# Side-chain edits in a minibinder against an Austwickia phosphohistidine phosphatase

The target was a phosphohistidine phosphatase from Austwickia, possibly a single domain of the full protein. Its site consisted of valine-rich strands bordered by helices and loops bearing several acidic side chains.

Target sequence: MTDIPRVLVLIRHAEAVPFSREGDAQRALTESGRAVARALGERLSREGVRADLMICSPAVRTVQTCEELRRGGLQVQDLWGEQSLYDADVEDVVDAIREVPDDVRTLVVLGHAPGVPGVVAGVEDHCDQGGEPLHRRIEVWPPAGVGVVVHEGSWAAFPDSSSAVVMLQRPPDRL

Starting sequence of the 63-residue binder: SIVEEVKKQKEEIKKIAPGSELAWLAHLAFAQVVKYYKKGNKKMFEKLVRLFKKVYKGFLEKI

This is the structural model for those sequences.
């Protein structure tokens, strides 16, 4: 029986407008943000990425990022809206990941800074992969930035010594 | 060498299963193997080789 590692793809939402009269949760993607998110979906699809589950903050900008990723070709079998990912710290994101069923082999988490980049940085530190100060690694994540983590154990044990960051990737150019 | 062996196995996956998630994971794992080999980080090198081999074993079981 193969024990192929589970895959976690963490994505910070694409570029959003700075303000919304309807409140922060209602800030929408910019035109450039939509184009970049769609290009990211095309790249992930071309690379063979398929999400068994995407967990997504309910903010408009993350929902719109999800929509553009899927329009770009990213296949998503199941989608959970997770309120706890909105304005999340690192522990909130980790807690959400730990609730994911183990039959999810490829998990996509679509959320916000600092929580999303903080999880990736935390795995780096746990596994002695970090080289720069933690805060700088979190701050340098652009909108639509991507981190890829592999994890061999149960999601409930994430992160542990079986976890490793295998990619940090800047967003693609817009289409 | 181990790096050359891993490289050949990565290319085998890409040839037989292009555009697959396994080919993508193999590419990512191999990139990390090379990174930590060049840095001289034995602990991470060995961990990423082990990770790669699990991906390769999974590929062999699917063909």
């Amino acid at each position: 029986m193969t024990d192929i590692p589970r895959v976690l793809v963490l994505i910070r939402h694409a570029e959003a407008v700075p303000f919304s009269r309807e409140g922060d949760a209602q800030r929408a993607l910019t035109e450039s943000g939509r184009a970049v998110a769609r290009a990211l979906g095309e790249r992930l699809s071309r690379e063979g990425v398929r999400a068994d589950l995407m967990i997504c903050s309910p903010a408009v900008r993350t929902v719109q990022t999800c929509e553009e990723l899927r329009r770009g070709g990213l296949q998503v079998q199941d989608l959970w809206g997770e309120q706890s990912l909105y304005d999340a710290d690192v522990e909130d994101v980790v807690d959400a990941i730990r609730e994911v069923p183990d039959d999810v082999r490829t998990l996509v988490v679509l959320g916000h800074a600092p929580g999303v980049p903080g999880v990736v940085a935390g795995v780096e530190d746990h596994c002695d992969q970090g080289g720069e100060p933690l805060h700088r690694r979190i701050e340098v994540w652009p909108p639509a930035g991507v981190g890829v983590v592999v994890h061999e154990g149960s999601w409930a044990a994430f992160p542990d010594s079986s976890s490793a960051v295998v990619m940090l990737q800047r967003p693609p150019d817009r289409l | 060498s181990i790096v050359e062996e891993v490289k050949k196995q990565k290319e085998e996956i890409k040839k037989i299963a292009p555009g697959s998630e396994l080919a993508w994971l193999a590419h990512l794992a191999f990139a990390q193997v090379v990174k930590y080999y060049k840095k001289g980080n034995k602990k991470m090198f060995e961990k990423l080789v082990r990770l790669f081999k699990k991906v390769y074993k999974g590929f062999l079981e699917k063909i």

All structures and effects on binding were computed with a model, and none was measured. Each design was made from, and compared with, the best sequence up to that point, called the parent sequence.

## Helices 2 and 3 across the strands and their rim

S20Q+K54Q ranked far lower than the starting sequence. Binder Lys54, in helix 3, had formed a salt bridge with target Glu152 and lain against it, while the binder's loop residue Ser20 only grazed target Glu47 and Gly48. Glutamine cannot supply lysine's charge, which may explain the loss, but the variant could not be placed reliably and neither edit was tested alone.

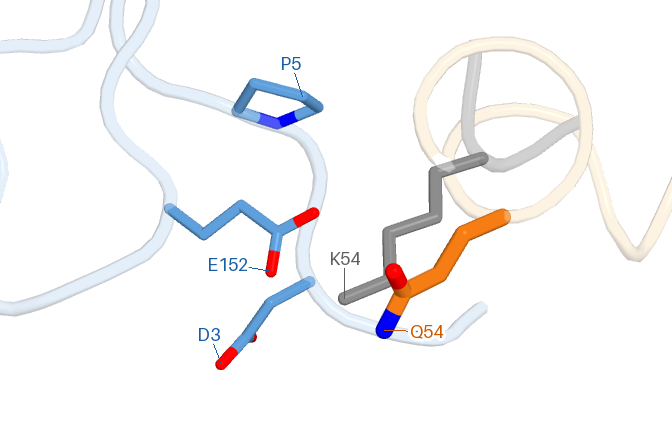
K54Q with target Asp3, Pro5 and Glu152, showing the old side chain in gray, the new one in orange and target residues in blue. The close-ups each come from a single predicted structure, whose polar contacts are dashed; only those that persist from model to model count as bonds in the text.

Predicted affinity was also much lower for L22M+L51D. Binder Leu22 had rested on target Ile4, and binder Leu51 on target Pro5 and Val150. No dependable complex emerged. Methionine preserves nonpolar character, so the likelier cause was aspartate, whose charge is costly to remove from water and bury against hydrocarbon.

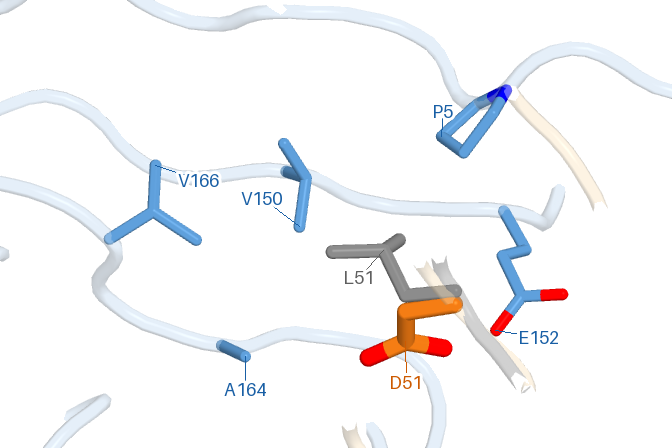
L51D superimposed on the parent pose, with target Pro5, Val150 and Glu152.

Q32E+E61R was predicted to impair binding severely. Binder Gln32 had hydrogen-bonded to the backbone of target Val166; glutamate kept the packing there but lost the bond, possibly because a carboxylate cannot donate hydrogen as an amide does. Binder Met44 also lost its contact with target Gln129. Binder position 61 only brushed target Thr2 with either side chain.

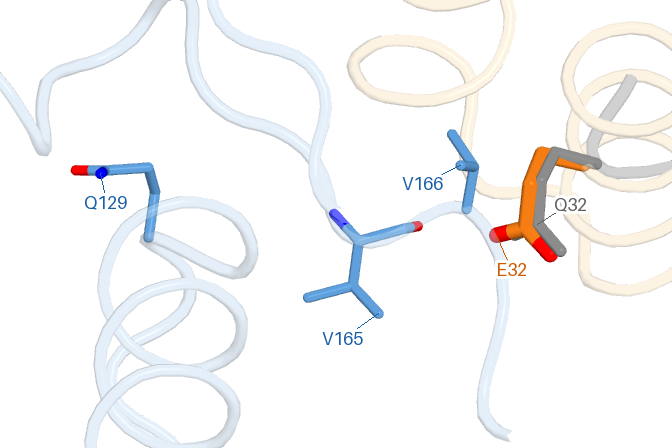
Q32E beside target Gln129, Val165 and Val166.

The design W24R+G58W was predicted to destabilize the complex greatly. Binder Trp24 had nestled among target Val7, Glu47, Val49 and Val148 and hydrogen-bonded to Glu47, whereas binder Gly58 scarcely reached target Thr2 and Ile4. The new arrangement was uncertain. Arginine can pair with glutamate but probably replaces an indole ring poorly among valines, and the bulk added at position 58 may also have interfered.

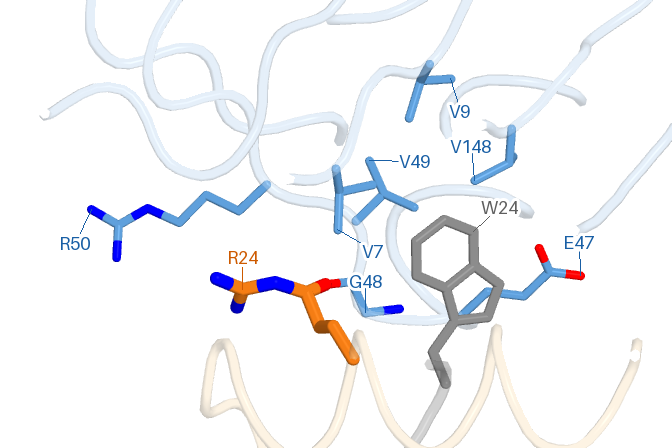
W24R among target Val7, Glu47, Val49 and Val148.

L25F+K47F ranked far lower as well. Binder Leu25 had contacted target Val7, and binder Lys47 had hydrogen-bonded to the backbone of target Ser161 and Ser163. Phenylalanine's side chain cannot make those bonds and may have been too large at position 25, although no trustworthy structure was available to check either idea.

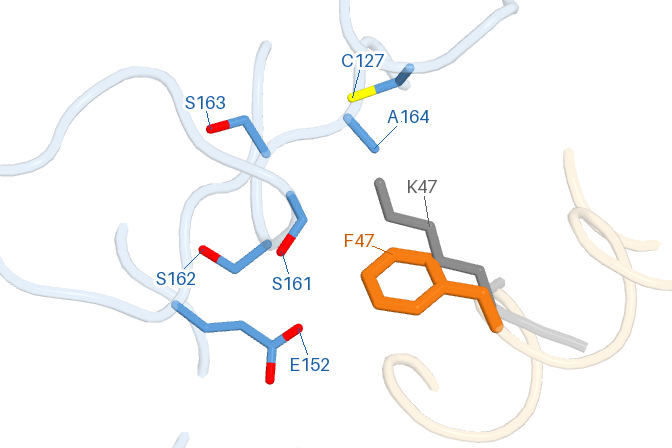
K47F superimposed on the parent pose, with target Ser161, Ser162 and Ser163.

## The Gln129 loop and the Glu152 edge

M44L+E61D was expected to hurt considerably. Binder Met44 had leaned on target Gln129, binder Glu61 had been marginal to the interface, and the variant had no well-defined binding mode. Branched leucine may fit less readily than flexible methionine, but the contacts did not explain so large an effect from such conservative edits.

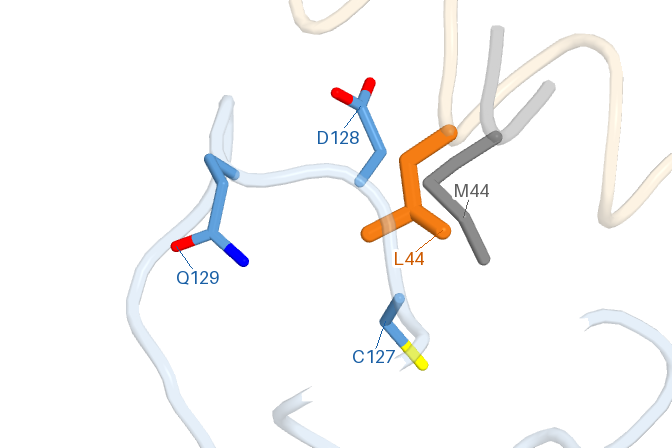
M44L beside target Cys127, Asp128 and Gln129.

With Y36I+V55I, predicted affinity was lower. Binder Tyr36 had hydrogen-bonded to target Gln129, which the shorter, nonpolar isoleucine hardly reached. Binder position 55 remained in glancing contact with target Pro5. A new hydrogen bond from binder Asn41 to the backbone of target Asp128 apparently did not compensate.

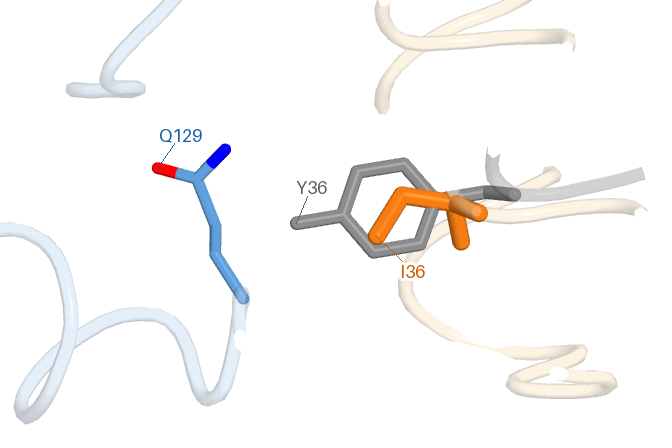
Y36I beside target Gln129.

R50D+L51F was predicted to impair binding sharply. Binder Arg50 had no persistent partner, while binder Leu51 had sat against target Pro5 and Val150. The variant's contacts could not be assigned. Phenylalanine may have crowded that patch, or aspartate may have been repelled by target Glu152. The starting sequence remained the parent sequence.

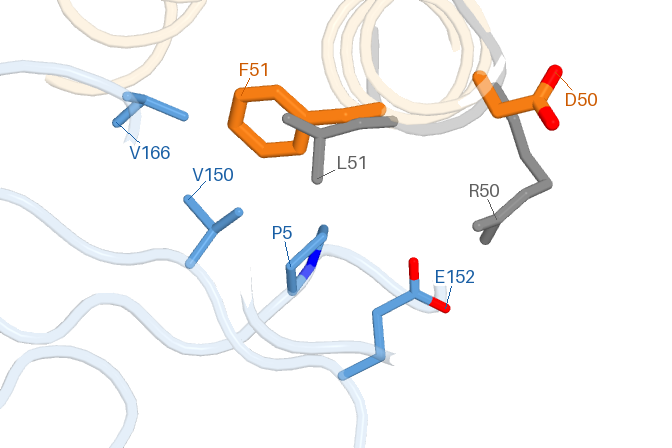
R50D+L51F with target Pro5, Val150, Glu152 and Val166.

## The central strands and their flanks

E21L+L48F was predicted to improve binding. Binder Leu48 had only skimmed target Val166, whereas the larger Phe48 packed against target Gln129 and Ala164. At binder position 21, leucine gave up glutamate's hydrogen bond and packing with target Thr106, leaving faint contacts with Glu47, Gly48 and Thr106. Binder Trp24 also lost its packing against target Val7. Filling spare room at position 48 was a plausible source of the gain, although the edits were not separated. Both were carried into the parent sequence.

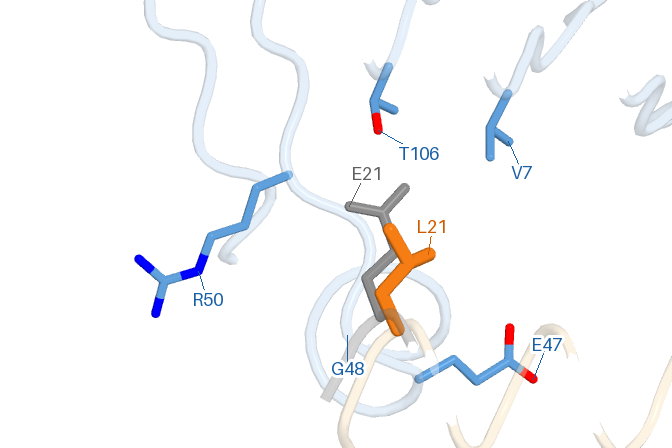
E21L with target Glu47, Gly48 and Thr106.

Against this new parent sequence, L25F+L28V ranked far lower. Binder Leu25 had covered target Val7, and binder Leu28 target Val166 and Met167. No reliable placement was found. Both edits retained hydrophobicity, which suggested that shape mattered: phenylalanine is bulkier than leucine, and valine is shorter and less favorable in a helix.

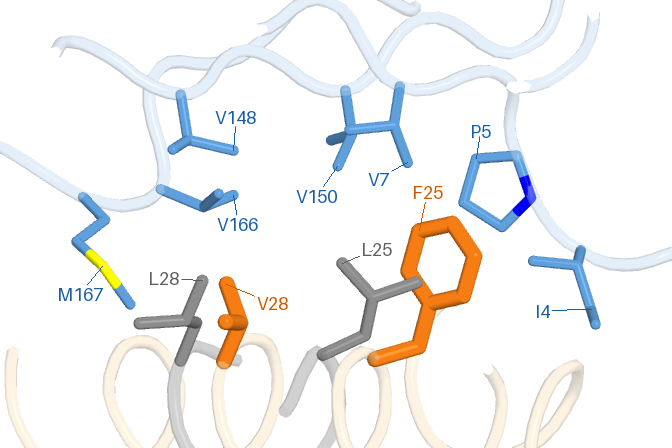
L25F+L28V facing target Val7, Val148, Val166 and Met167.

Predicted affinity was higher for H27T+A29I. Neither binder position had made a lasting target contact; Thr27 still made none, and Ile29 just reached target Val166. The larger changes lay elsewhere. Binder Leu28 added packing against target Val148, binder Arg50 gained a salt bridge to target Glu152, and binder Leu51 exchanged target Val150 for Glu152. The edits may therefore have acted indirectly, by adjusting how the helices sat. Both joined E21L+L48F in the parent sequence.

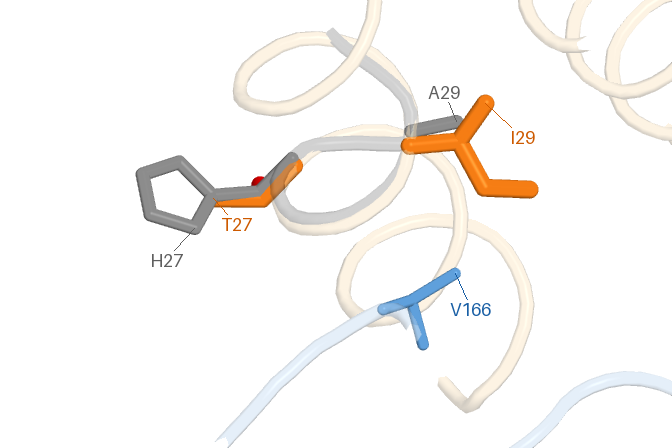
H27T+A29I with target Val166.

## The periphery of the interface

K38N+K53E left predicted affinity essentially unchanged. Neither binder position engaged the target steadily before or after, which probably explained why even a charge reversal was tolerated. The edits were not retained.

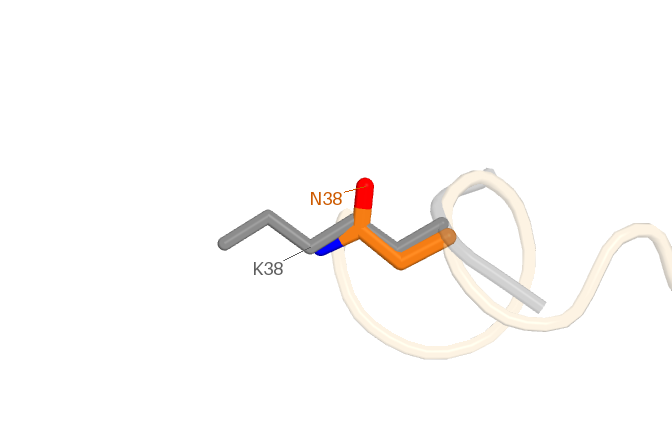
K38N, with no target residue near enough to be drawn.

K39L+K62S ranked about level with the parent sequence. Neither binder lysine had held a target partner. Leu39 made only a glancing contact with target Glu132, an unpromising match for a nonpolar side chain, and Ser62 remained unengaged. The parent sequence was kept.

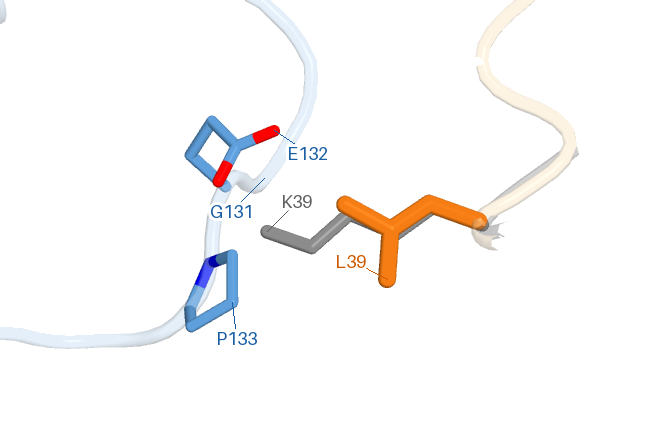
K39L near target Gly131, Glu132 and Pro133.

## Helix 2 over target Ile4, Val7 and Glu47

L25R+R50E was predicted to destabilize the complex strongly. The edits replaced the binder leucine on target Val7 and the binder arginine paired with target Glu152. Although the resulting geometry was unresolved, either edit offered a plausible penalty: a charge against a nonpolar strand, or repulsion in place of a salt bridge.

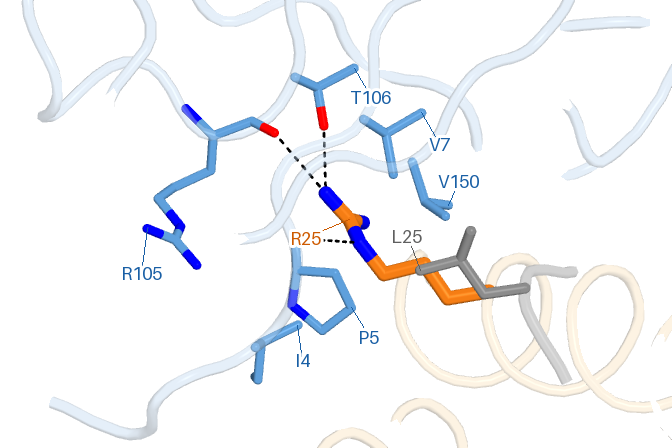
L25R with target Ile4, Pro5, Val7 and Val150.

L21K+L22F was expected to hurt binding. Unlike the loosely engaged Leu21, binder Lys21 hydrogen-bonded to target Thr106 and lay against target Ile4, which binder position 22 contacted before and after. Binder Trp24 regained target Val7, and binder Lys57 and Glu61 met target Thr2 and Met1, respectively. However, the parent's salt bridges from binder Lys43 to target Asp128 and from binder Lys57 to target Asp3 disappeared, and their loss may have outweighed the added contacts.

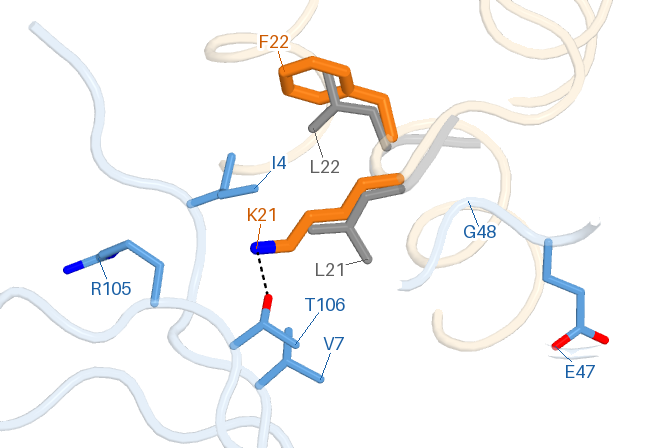
L21K+L22F with target Ile4, Val7 and Thr106.

W24H+L28Y ranked far lower than the parent sequence. Binder Trp24 had hydrogen-bonded to target Glu47 and packed against it, Val49 and Val148, while binder Leu28 had spanned target Val148, Val166 and Met167. The variant could not be positioned with confidence. Histidine offers less nonpolar surface than tryptophan, and tyrosine adds bulk and a hydroxyl, so either may have spoiled the fit.

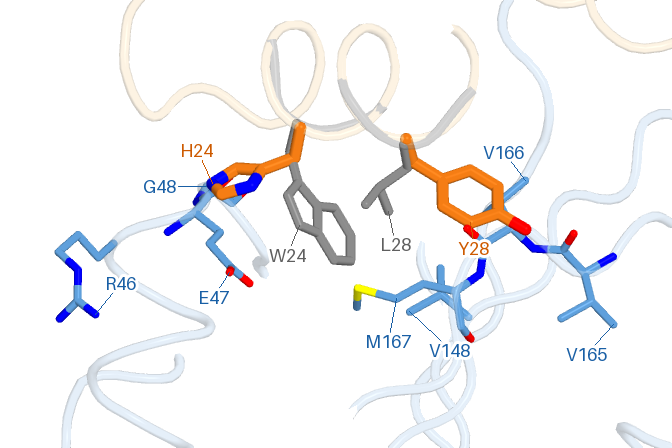
W24H+L28Y superimposed on the parent pose, with target Glu47, Val148, Val166 and Met167.

## The interface as a whole

The best design carried E21L+H27T+A29I+L48F. It ranked far higher than the starting sequence, and its interface was predicted with confidence.

Final sequence: SIVEEVKKQKEEIKKIAPGSLLAWLATLIFAQVVKYYKKGNKKMFEKFVRLFKKVYKGFLEKI

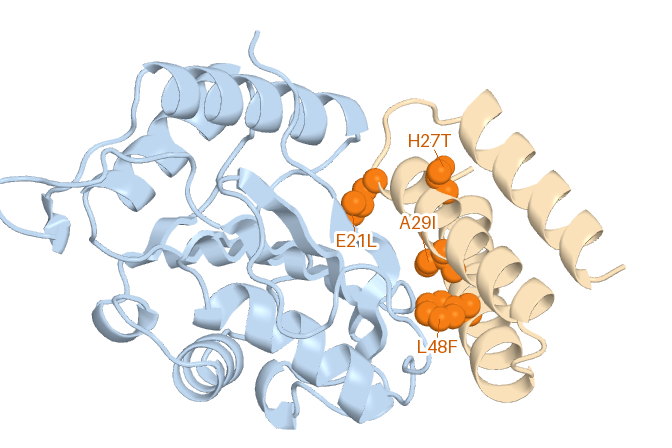
The final complex, with the target in pale blue, the binder in pale orange and side chains that differ from the start as orange spheres.

The predictions favored a closely fitted nonpolar face on binder helix 2: Leu22 on target Ile4, Leu25 on Val7, Leu28 across Val148, Val166 and Met167, and Trp24 against Val49 and Val148 with a hydrogen bond to Glu47. On helix 3, they favored flexible Met44 against target Gln129, aromatic Phe48 against Ala164 and aliphatic Leu51 against Glu152. Binder Leu21, Thr27 and Ile29 accompanied the gains despite making little or no direct contact.

Around this core, the favored binder residues were hydrogen-bonding and basic. Gln32 bonded to the target backbone at Val166, Tyr36 at Gln129, and Lys47 at Ser161 and Ser163. Binder Lys43 paired with target Asp128, Arg50 and Lys54 with Glu152, and Lys57 with Asp3, although binder Glu61 left a like charge near Asp3.

Because edits came in pairs, preferences at single positions remained inferences. The predictions disfavored designs that put charge or aromatic bulk at binder positions 25 or 51, replaced Trp24, Leu28 or Met44, made position 50 acidic, or removed the polar contacts of Gln32, Tyr36, Lys47 or Lys54. They were largely indifferent to the edits at binder positions 38, 39, 53 and 62.